Scientist: The target is a bacterial histidine triad nucleotide-binding protein: MSEKDCIFCKIIAGEFNTEFIVDEPEYVAFHDINPKAPVHALVVPKEHFASLNEINDPMLMGKLLEGVKKTAQKLGVGENFRTVVNTGKGAGQVVFHAHFHVLGGKVLP

The starting antibody Fv, numbered sequentially along each chain, is: VH: EVQLQQSGAELARPGASVKLSCKASGYTFTLYFMQWVKQRPGQGLEWIGAIFPGSGSTRYIQNFKGKATLTADKSSSTAYMQLSSLASEDSAVYYCARLQFSDFGDLKLYWGQGTSVTVSS VL: DIVMTQSPASLSMAIGEKVTIRCITSTDKDSYINWYQQKPGEPPKLLISELQGRYPGVPSRFSSSGYGTDFVFTIENMLSEDVADYYCLQIRDIVLTFGGGTKLEIK

Folding the sequences together gives this model.
Amino acid sequence: MSEKDCIFCKIIAGEFNTEFIVDEPEYVAFHDINPKAPVHALVVPKEHFASLNEINDPMLMGKLLEGVKKTAQKLGVGENFRTVVNTGKGAGQVVFHAHFHVLGGKVLP
Amino acid sequence: EVQLQQSGAELARPGASVKLSCKASGYTFTLYFMQWVKQRPGQGLEWIGAIFPGSGSTRYIQNFKGKATLTADKSSSTAYMQLSSLASEDSAVYYCARLQFSDFGDLKLYWGQGTSVTVSS
Amino acid sequence: DIVMTQSPASLSMAIGEKVTIRCITSTDKDSYINWYQQKPGEPPKLLISELQGRYPGVPSRFSSSGYGTDFVFTIENMLSEDVADYYCLQIRDIVLTFGGGTKLEIK
């Protein structure tokens, strides 16, 4: 089953005992295991969408951006953070489950 | 620096079991998948499966279900593969490899040096 | 199930000739193709990543291209040190699928 090989779906299902920074009905937030900044977290919808382009519900998009802000605040970077969404292979997306990067804790290049 | 140090060569009888080790250093062991790969003499590379050491979660390709068992010891940063019911086709070099998995241009494997297993009648 | 077909299985080339190795995968969805070189007694060495391009320290005579499910690896001006086995690897999430390999020899 191809969707069942999705690492983020497995994280959401609890297969890796991931400690969530935020756990809401629509999304979770957790730390990126390859941090590119002193704070690097992911905000991830619980429903599987391969990329941002597959999310069609504006209310979910709003909830995900609220999740980004909430995660940044919980991690102490609420005043200064960067949000990145890589959409598609050509933009460098590697995990094909939509996710929002939250980066902070230093001046970012 | 990421380093994967694999255990030494094994000589085993048919029907026996061996347990290979892969000691990791230079990174947080519990946070990355560890992959295992088989290569018979003069043959290609064959994926066996992966383990996430943080939870012990595993994935195996069908051909190795029942043959290989992947485990990890968090306290020693060591991944293990046990091969059971050894036969001549299990004679091979076995690699561990750490999968780096990141949107920011980090999708690659860091390989161990390999462990030779010889099953002799 | 992903099927990866690598051709040719073996290739004998003269020094200075162009080497072409091809991999065809059953799907390119949500995945990346990397190319590895393996010399006897050594683990595989990454040459080219679809995501990152040619890995640092890899000579410019090595290149790769792809469209859809069809991927081509090229060595311009083969050298004796290029004698090795070559593999394409598809990475899709945590799942690895290797091509069957190509043994490259000097004619």

Colleague: All structures and outcomes here are computed, and none has been checked by experiment.

Scientist: What happens with H:Leu31 to Gln, H:Phe101 to Leu, L:Asp30 to Tyr and L:Asp93 to Glu? H: and L: mark the antibody's heavy and light chains; unprefixed residues are the target's.

Colleague: H:Leu31 touches Ile33, H:Phe101 touches Ile7, Val94 and Val95, and L:Asp30 meets Phe96. L:Asp93 contacts Asp5 and hydrogen-bonds to the Cys6 and Ile7 backbone. Predicted affinity is higher, so all four carry forward. L:Tyr30 covers Met1, Ala50 and Phe96, while L:Glu93 bonds to the Ile7 and Phe96 backbone. H:Gln31 keeps Ile33, and H:Leu101 keeps only Ile7. Broader light-chain coverage may explain the gain.

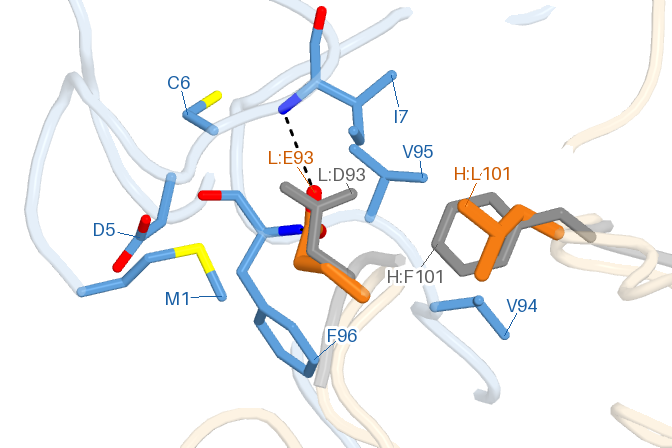
L:Asp93 to Glu and H:Phe101 to Leu near Ile7 and Phe96, with old side chains gray, new ones orange and target residues blue. Throughout, dashed lines are the polar contacts of just the one model drawn; only those that persist from model to model count as bonds in the text.

Scientist: And H:Gln31 to Leu, H:Leu101 to Ile and L:Glu93 to Gly?

Colleague: The heavy-chain pair touch Ile33 and Ile7, while L:Glu93, in CDR-L3, makes those backbone bonds. This is predicted to be neutral and is not kept. H:Leu31 retains Ile33, H:Ile101 shifts to Val94, and glycine only grazes Asp5. The glutamate's bonds may be dispensable, or offset by a new one from H:Asp103 to the Val95 backbone.

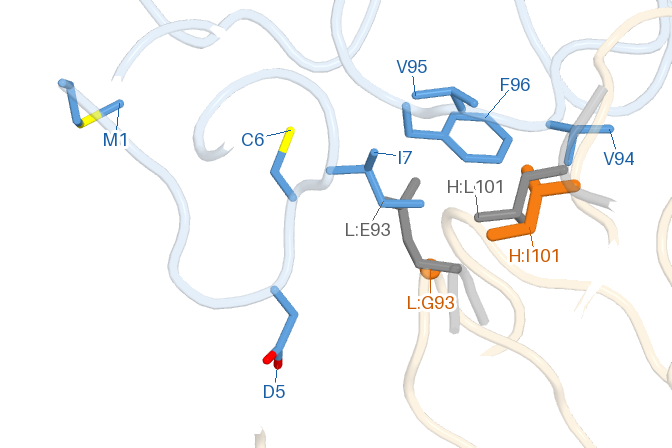
L:Glu93 to Gly and H:Leu101 to Ile near Ile7, Val94 and Phe96.

Scientist: What about L:Tyr30 to Phe and L:Tyr32 to Asp in CDR-L1?

Colleague: L:Tyr30 covers Met1, Ala50 and Phe96; L:Tyr32 lies against Val94 and bonds to the Lys89 and Gln93 backbone. The mutant ranks lower. L:Phe30 moves to Lys89, L:Asp32 makes no lasting contact, and L:Glu50 loses its salt bridge to Lys89. A short carboxylate probably cannot replace a ring on this partly hydrophobic surface.

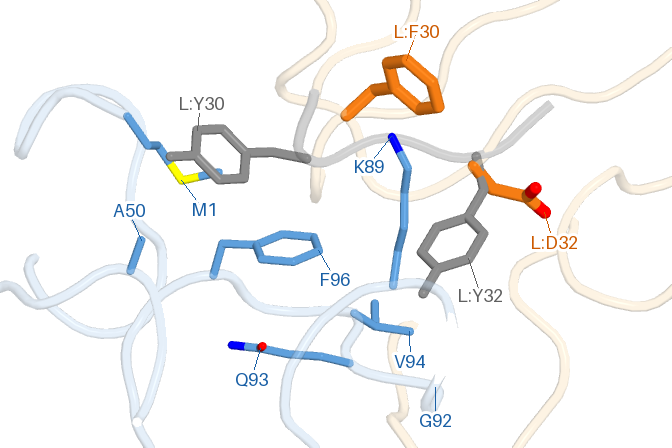
L:Tyr32 to Asp and L:Tyr30 to Phe near Lys89, Val94 and Phe96.

Scientist: How do H:Gln31 to Asn, H:Phe52 to Tyr and H:Gln100 to Asn fare?

Colleague: The originals touch Ile33, Phe16 and Asn34, respectively. Predicted binding is unchanged, and the best design so far stays. H:Asn31 and H:Tyr52 keep their partners, as similar side chains often do, while H:Asn100 loses Asn34, apparently a minor contact.

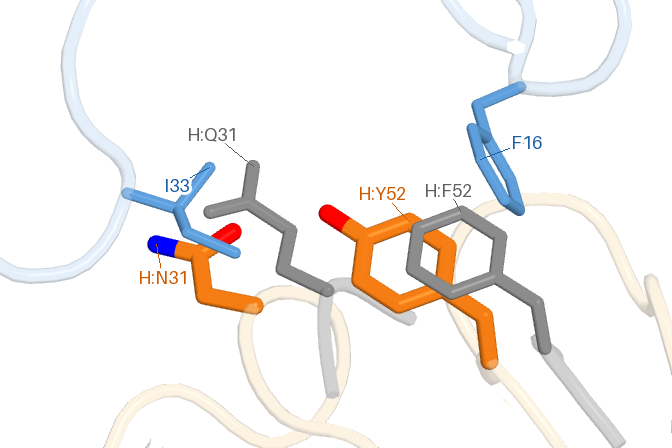
H:Phe52 to Tyr and H:Gln31 to Asn beside Phe16 and Ile33.

Scientist: Take H:Tyr32 to Leu, H:Asp103 to Glu, L:Glu93 to Asp and L:Ile94 to Arg.

Colleague: H:Tyr32 bonds to Asn34, and H:Asp103, in CDR-H3, to Asn86, His99, His101 and the Val94 backbone. L:Glu93 and L:Ile94 both engage Ile7. The set is computed to be strongly unfavorable. No reliable binding arrangement emerges, so contacts cannot identify the cause.

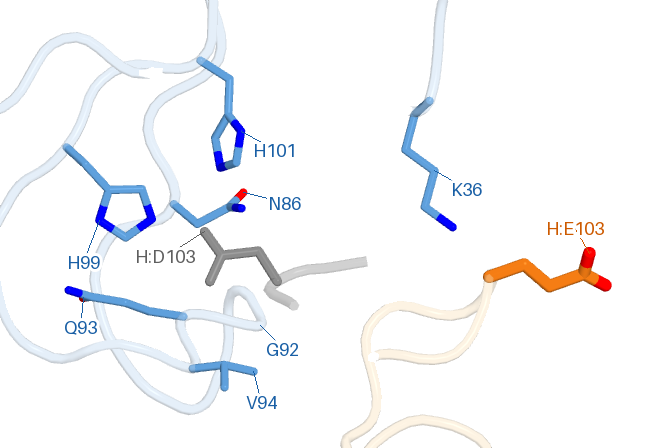
H:Asp103 to Glu, overlaid on the earlier design's pose, near Asn86, His99 and His101.

Scientist: What of H:Leu107 to Val and L:Tyr32 to Phe?

Colleague: Both touch Val94, and the tyrosine also bonds to the Lys89 and Gln93 backbone. Predicted binding is improved, and both are kept. H:Val107 retains Val94, while L:Phe32 rests against Lys89, Val94 and Phe96. The ring's packing seems to matter more than the hydroxyl's bonds, though neither mutation is isolated.

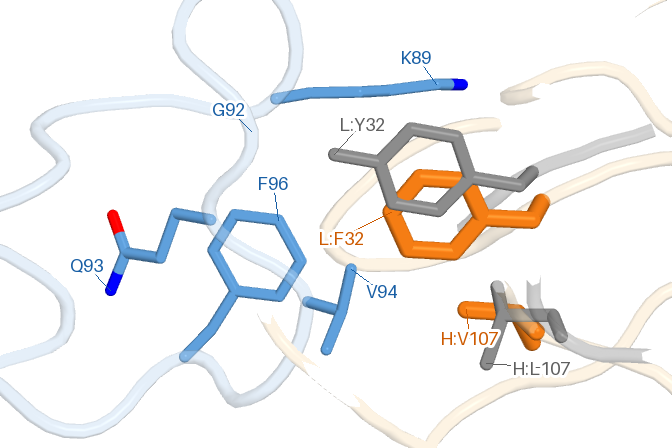
L:Tyr32 to Phe and H:Leu107 to Val around Lys89, Val94 and Phe96.

Scientist: How about H:Leu101 to Phe, H:Phe104 to Tyr, L:Ser31 to Thr and L:Val95 to Leu?

Colleague: H:Leu101 touches Ile7, and H:Phe104 meets Lys36, His40, Val84 and His101. L:Ser31 bonds through its backbone to Lys89; L:Val95 grazes Asp5. Predicted affinity is much lower. H:Phe101 adds Val94 and Val95, H:Tyr104 loses Val84 but bonds to Lys36, L:Thr31 keeps its bond, and L:Leu95 contacts Asp5. Every side chain grows, so crowding is possible, but the contacts leave the drop unexplained.

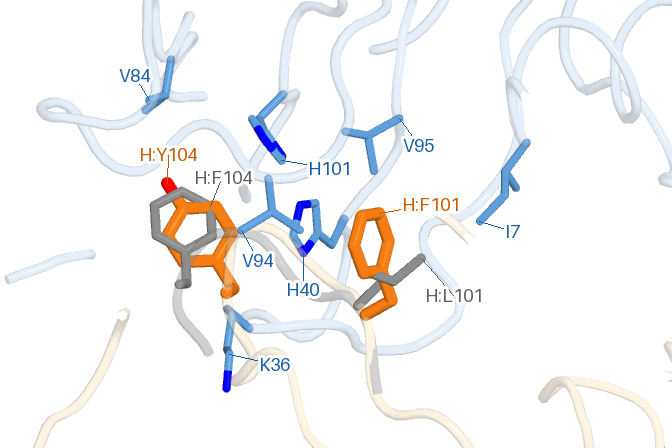
H:Phe104 to Tyr and H:Leu101 to Phe near Ile7, Lys36 and His101.

Scientist: And L:Asp28 to Glu, L:Glu50 to Ile and L:Leu51 to Phe?

Colleague: L:Glu50, in CDR-L2, forms a salt bridge with Lys89, which the other two only brush. This is predicted to be strongly deleterious. L:Ile50 has no stable partner, although the L:Glu28 backbone and L:Phe51 now reach Lys89. Losing the charge pair is a plausible cause.

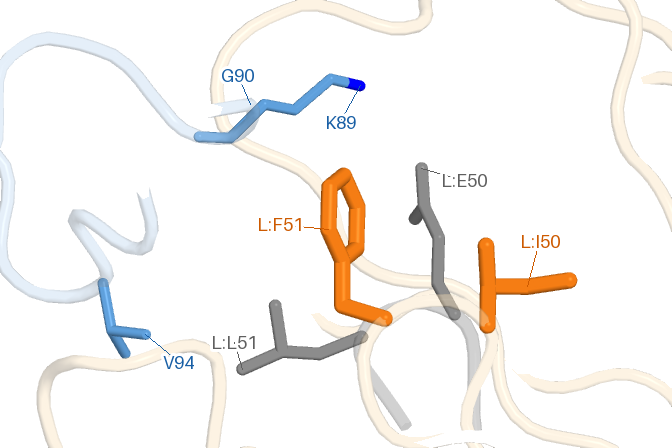
L:Leu51 to Phe and L:Glu50 to Ile near Lys89, Gly90 and Val94.

Scientist: What do H:Phe33 to Leu, H:Phe52 to Met and H:Gln100 to Asn do?

Colleague: Both rings touch Phe16, H:Phe33 also meets Ile7, and H:Gln100 now lacks a steady partner. The mutant ranks higher and becomes the best design so far. H:Leu33 keeps both contacts, H:Met52 spans Lys10, Glu15 and Phe16, and H:Asn100 skims Asn34. Flexible methionine may let CDR-H2 settle closer, since that loop gains backbone bonds to Glu15 and Asn17.

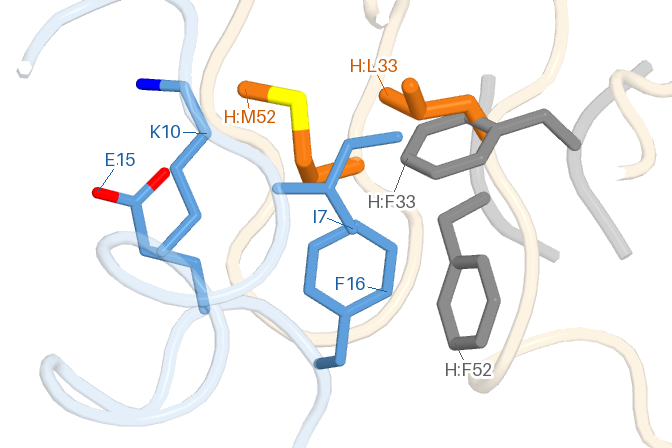
H:Phe33 to Leu and H:Phe52 to Met near Ile7, Lys10, Glu15 and Phe16.

Scientist: Consider H:Asp103 to Ser, L:Gln52 to Pro and L:Leu96 to Ser.

Colleague: H:Asp103 bonds to Asn86, Val94, His99 and His101; the others make no steady contact. The effect is predicted to be neutral, so none is adopted. H:Ser103 instead bonds to Asp32 and touches Leu42, while the light-chain pair stay unengaged. The aspartate's network appears replaceable.

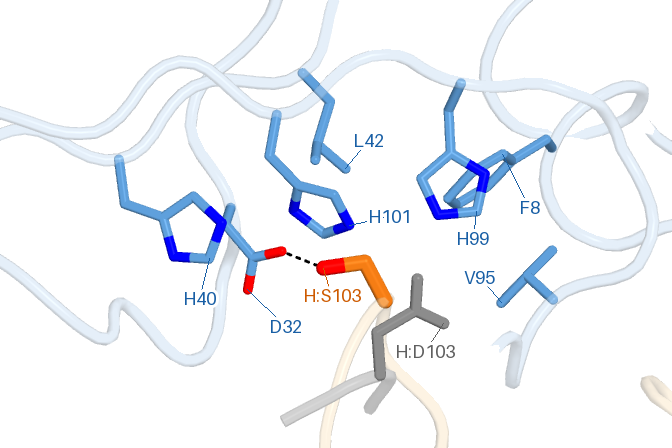
H:Asp103 to Ser near Asp32, Leu42, His99 and His101.

Scientist: And H:Asp103 to Ser with H:Phe104 to Gly and L:Leu96 to Ser?

Colleague: H:Asp103 holds that network, H:Phe104 lies against Lys36, His40 and His101, and L:Leu96 has no regular partner. The combination is computed to be favorable, and all three carry forward. H:Ser103 bonds to His99 and His101, the H:Gly104 backbone bonds to Asp32 and Lys36, and L:Ser96 stays unengaged. Removing the ring may let CDR-H3 fit closer, though this mutant also differs from the previous one in lacking the proline.

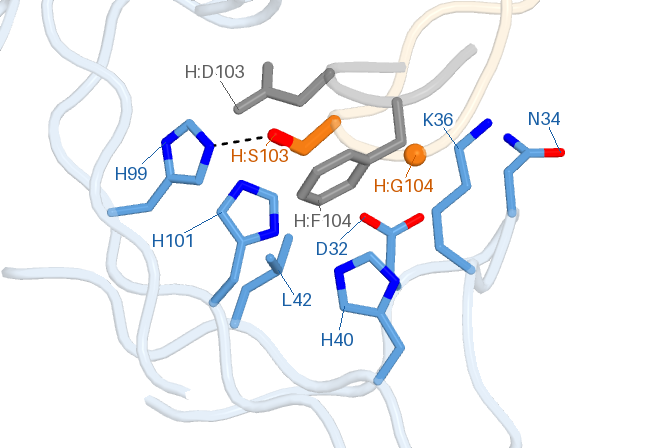
H:Asp103 to Ser and H:Phe104 to Gly near Asp32, Lys36, His99 and His101.

Scientist: What about H:Gly54 to His and L:Tyr30 to Trp?

Colleague: H:Gly54 shares a backbone bond with Glu15, and L:Tyr30 covers Met1, Ala50 and Phe96. Predicted binding is unchanged, so neither is kept. H:His54 trades its bond for packing against Glu15, Phe16 and Asn17. Tryptophan keeps the tyrosine's partners, suggesting either ring serves.

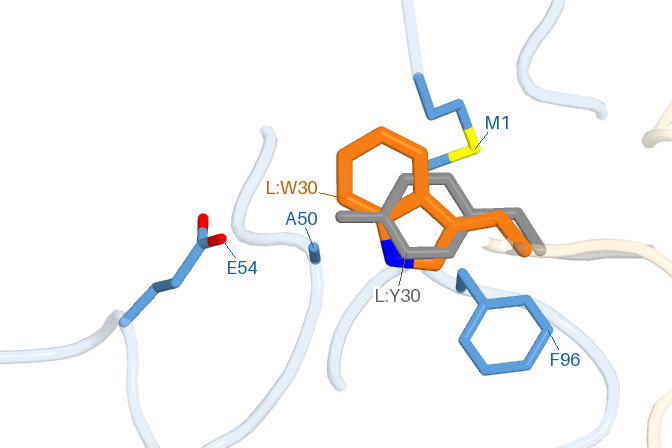
L:Tyr30 to Trp beside Met1, Ala50 and Phe96.

Scientist: Take H:Thr30 to Ser, H:Gly54 to Gln, H:Leu101 to Phe and H:Gly104 to Lys.

Colleague: H:Thr30 grazes Phe16 and Asn17, and H:Leu101 touches Ile7 and Val95. The glycines make backbone bonds to Glu15, Asp32 and Lys36. The mutant ranks far lower. Those bonds disappear, as does the one from H:Ser103 to His99. H:Ser30 barely engages, H:Gln54 lies along Glu15 to Asn17, and H:Phe101 swaps Val95 for Val94. H:Lys104 sits against Lys36, where like charges may repel.

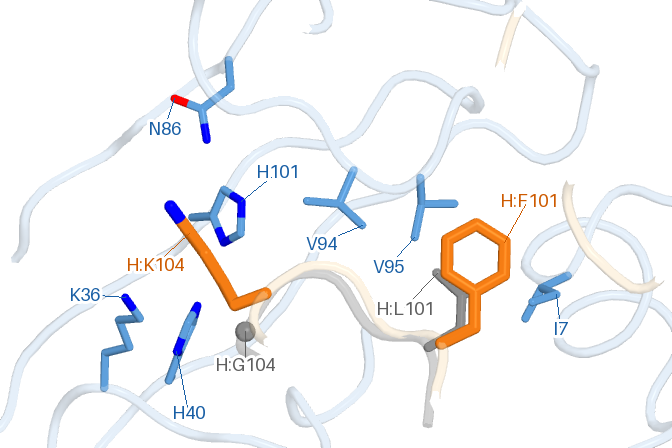
H:Gly104 to Lys and H:Leu101 to Phe near Ile7, Lys36 and His101.

Scientist: How do H:Leu33 to Phe, H:Ser103 to Glu and L:Phe32 to Tyr fare?

Colleague: H:Leu33 touches Phe16, H:Ser103 bonds to His99 and His101, and L:Phe32 meets Lys89, Val94 and Phe96. Predicted binding is reduced. Yet H:Phe33 adds Ile7 and Lys10, H:Glu103 adds bonds to Asn86, Val94 and Val95, and L:Tyr32 bonds to Gln93. CDR-H2 loses some contacts with Glu15 and Phe16, and burying a carboxylate may cost more than its bonds repay.

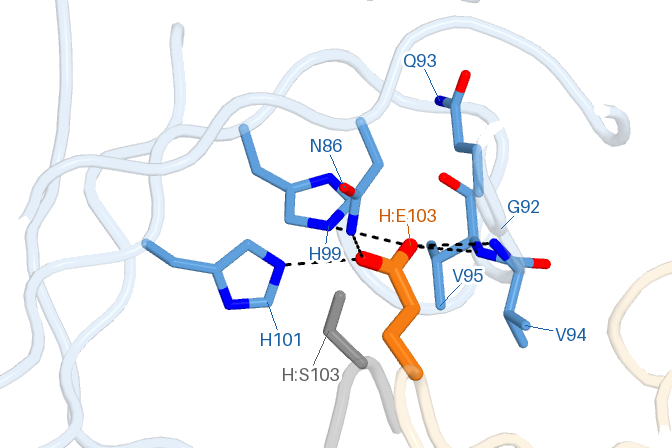
H:Ser103 to Glu near Asn86, Val94, His99 and His101.

Scientist: And H:Ser55 to Glu, L:Leu51 to Tyr and L:Ile94 to Leu?

Colleague: H:Ser55 bonds to Glu15 through backbone and side chain, and L:Leu51 touches Val94. L:Ile94 contacts Ile7 and shares a backbone bond with Asp5. This is computed to be highly unfavorable. L:Tyr51 keeps Val94, while L:Leu94 reaches Lys10 but loses its bond. H:Glu55 keeps only the backbone bond and sets an acid against Glu15, possibly repelling it.

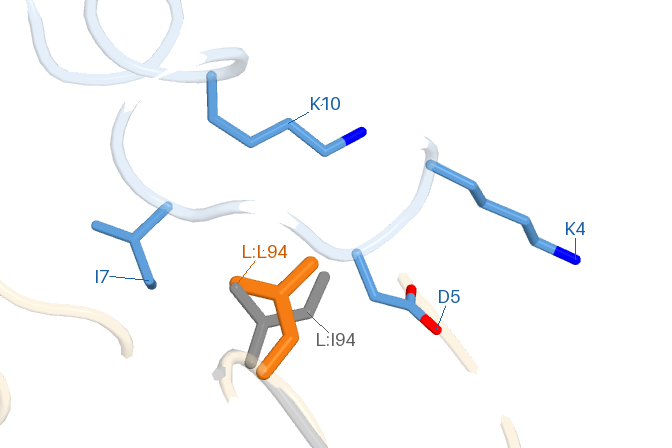
L:Ile94 to Leu near Asp5, Ile7 and Lys10.

Scientist: What of H:Gly54 to Arg, H:Ser55 to Thr, L:Glu93 to Ile and L:Ile94 to Thr?

Colleague: The heavy-chain pair bond to Glu15, while the light-chain pair engage Asp5 and Ile7. Predicted affinity falls sharply. The complex cannot be modelled with confidence, so disturbing two contact loops at once is only a possible explanation.

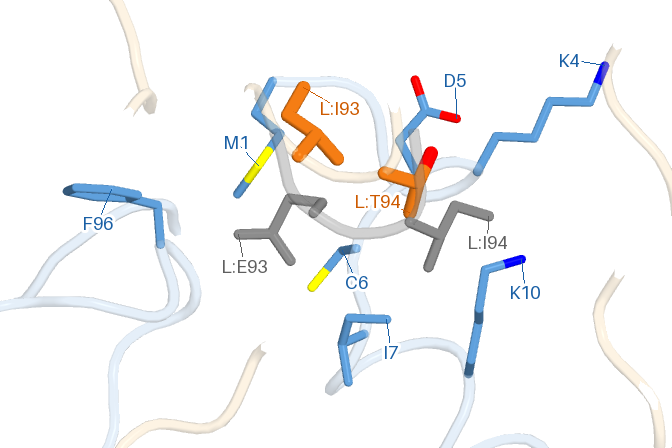
L:Glu93 to Ile and L:Ile94 to Thr near Asp5, Ile7 and Phe96.

Scientist: How about H:Tyr32 to Gln, H:Met52 to Tyr, H:Gly54 to Ala and L:Ser31 to Asp?

Colleague: H:Tyr32 touches Ile33, and H:Met52 spans Lys10, Glu15 and Phe16. H:Gly54 and L:Ser31 make backbone bonds to Glu15 and Lys89. The set is predicted to be strongly deleterious. H:Tyr52 and L:Asp31 keep their contacts, but H:Gln32 only brushes the target and H:Ala54 trades its bond for packing. H:Leu33 and H:Pro53 lose Phe16, so a looser hydrophobic fit may contribute.

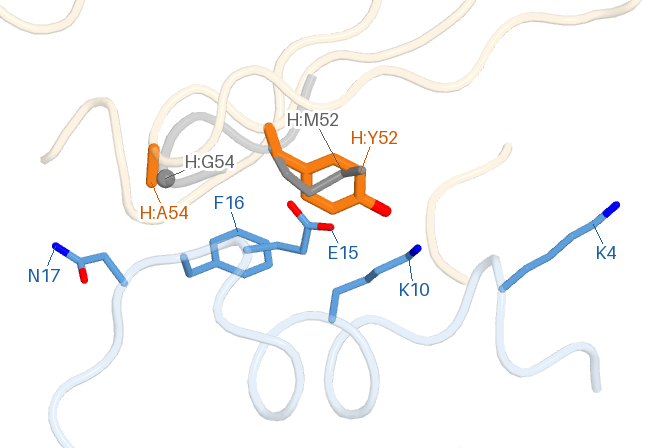
H:Met52 to Tyr and H:Gly54 to Ala near Lys10, Glu15 and Phe16.

Scientist: Which design is best overall?

Colleague: The one that gained H:Ser103, H:Gly104 and L:Ser96 ranks far above the start, with a confidently predicted interface: VH: EVQLQQSGAELARPGASVKLSCKASGYTFTQYLMQWVKQRPGQGLEWIGAIMPGSGSTRYIQNFKGKATLTADKSSSTAYMQLSSLASEDSAVYYCARLNLSSGGDVKLYWGQGTSVTVSS VL: DIVMTQSPASLSMAIGEKVTIRCITSTDKYSFINWYQQKPGEPPKLLISELQGRYPGVPSRFSSSGYGTDFVFTIENMLSEDVADYYCLQIREIVSTFGGGTKLEIK

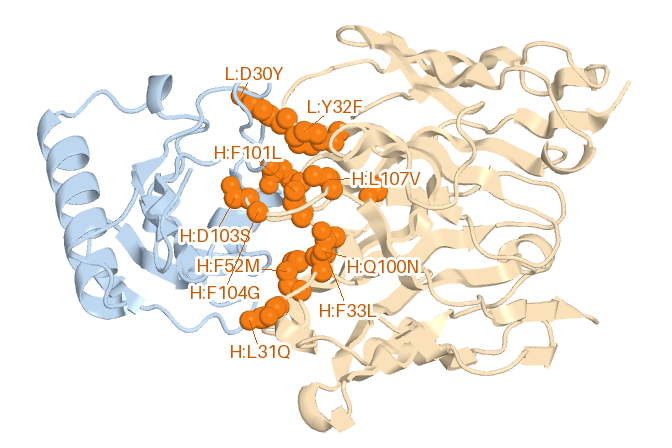
The final complex, with the target pale blue, the binder pale orange and side chains that differ from the start as orange spheres.

Scientist: What does this target want from a binder?

Colleague: The predictions favor aromatic rings at L:30 and L:32 around Phe96, and an acid at L:50 for Lys89. They favor leucine at H:33 and methionine at H:52 over Phe16, with serine at H:55 bonding to Glu15. In CDR-H3, they favor an aliphatic H:101 near Ile7 and Val94, serine at H:103 for the histidines, and glycine at H:104. Retain H:Tyr32 and L:Ile94, since every mutant replacing either ranks far lower.

They disfavor like charges facing Glu15 or Lys36, aspartate at L:32, and extra bulk at H:101 or H:103. These preferences are inferred from combined mutations, and more contacts alone do not ensure better predicted binding.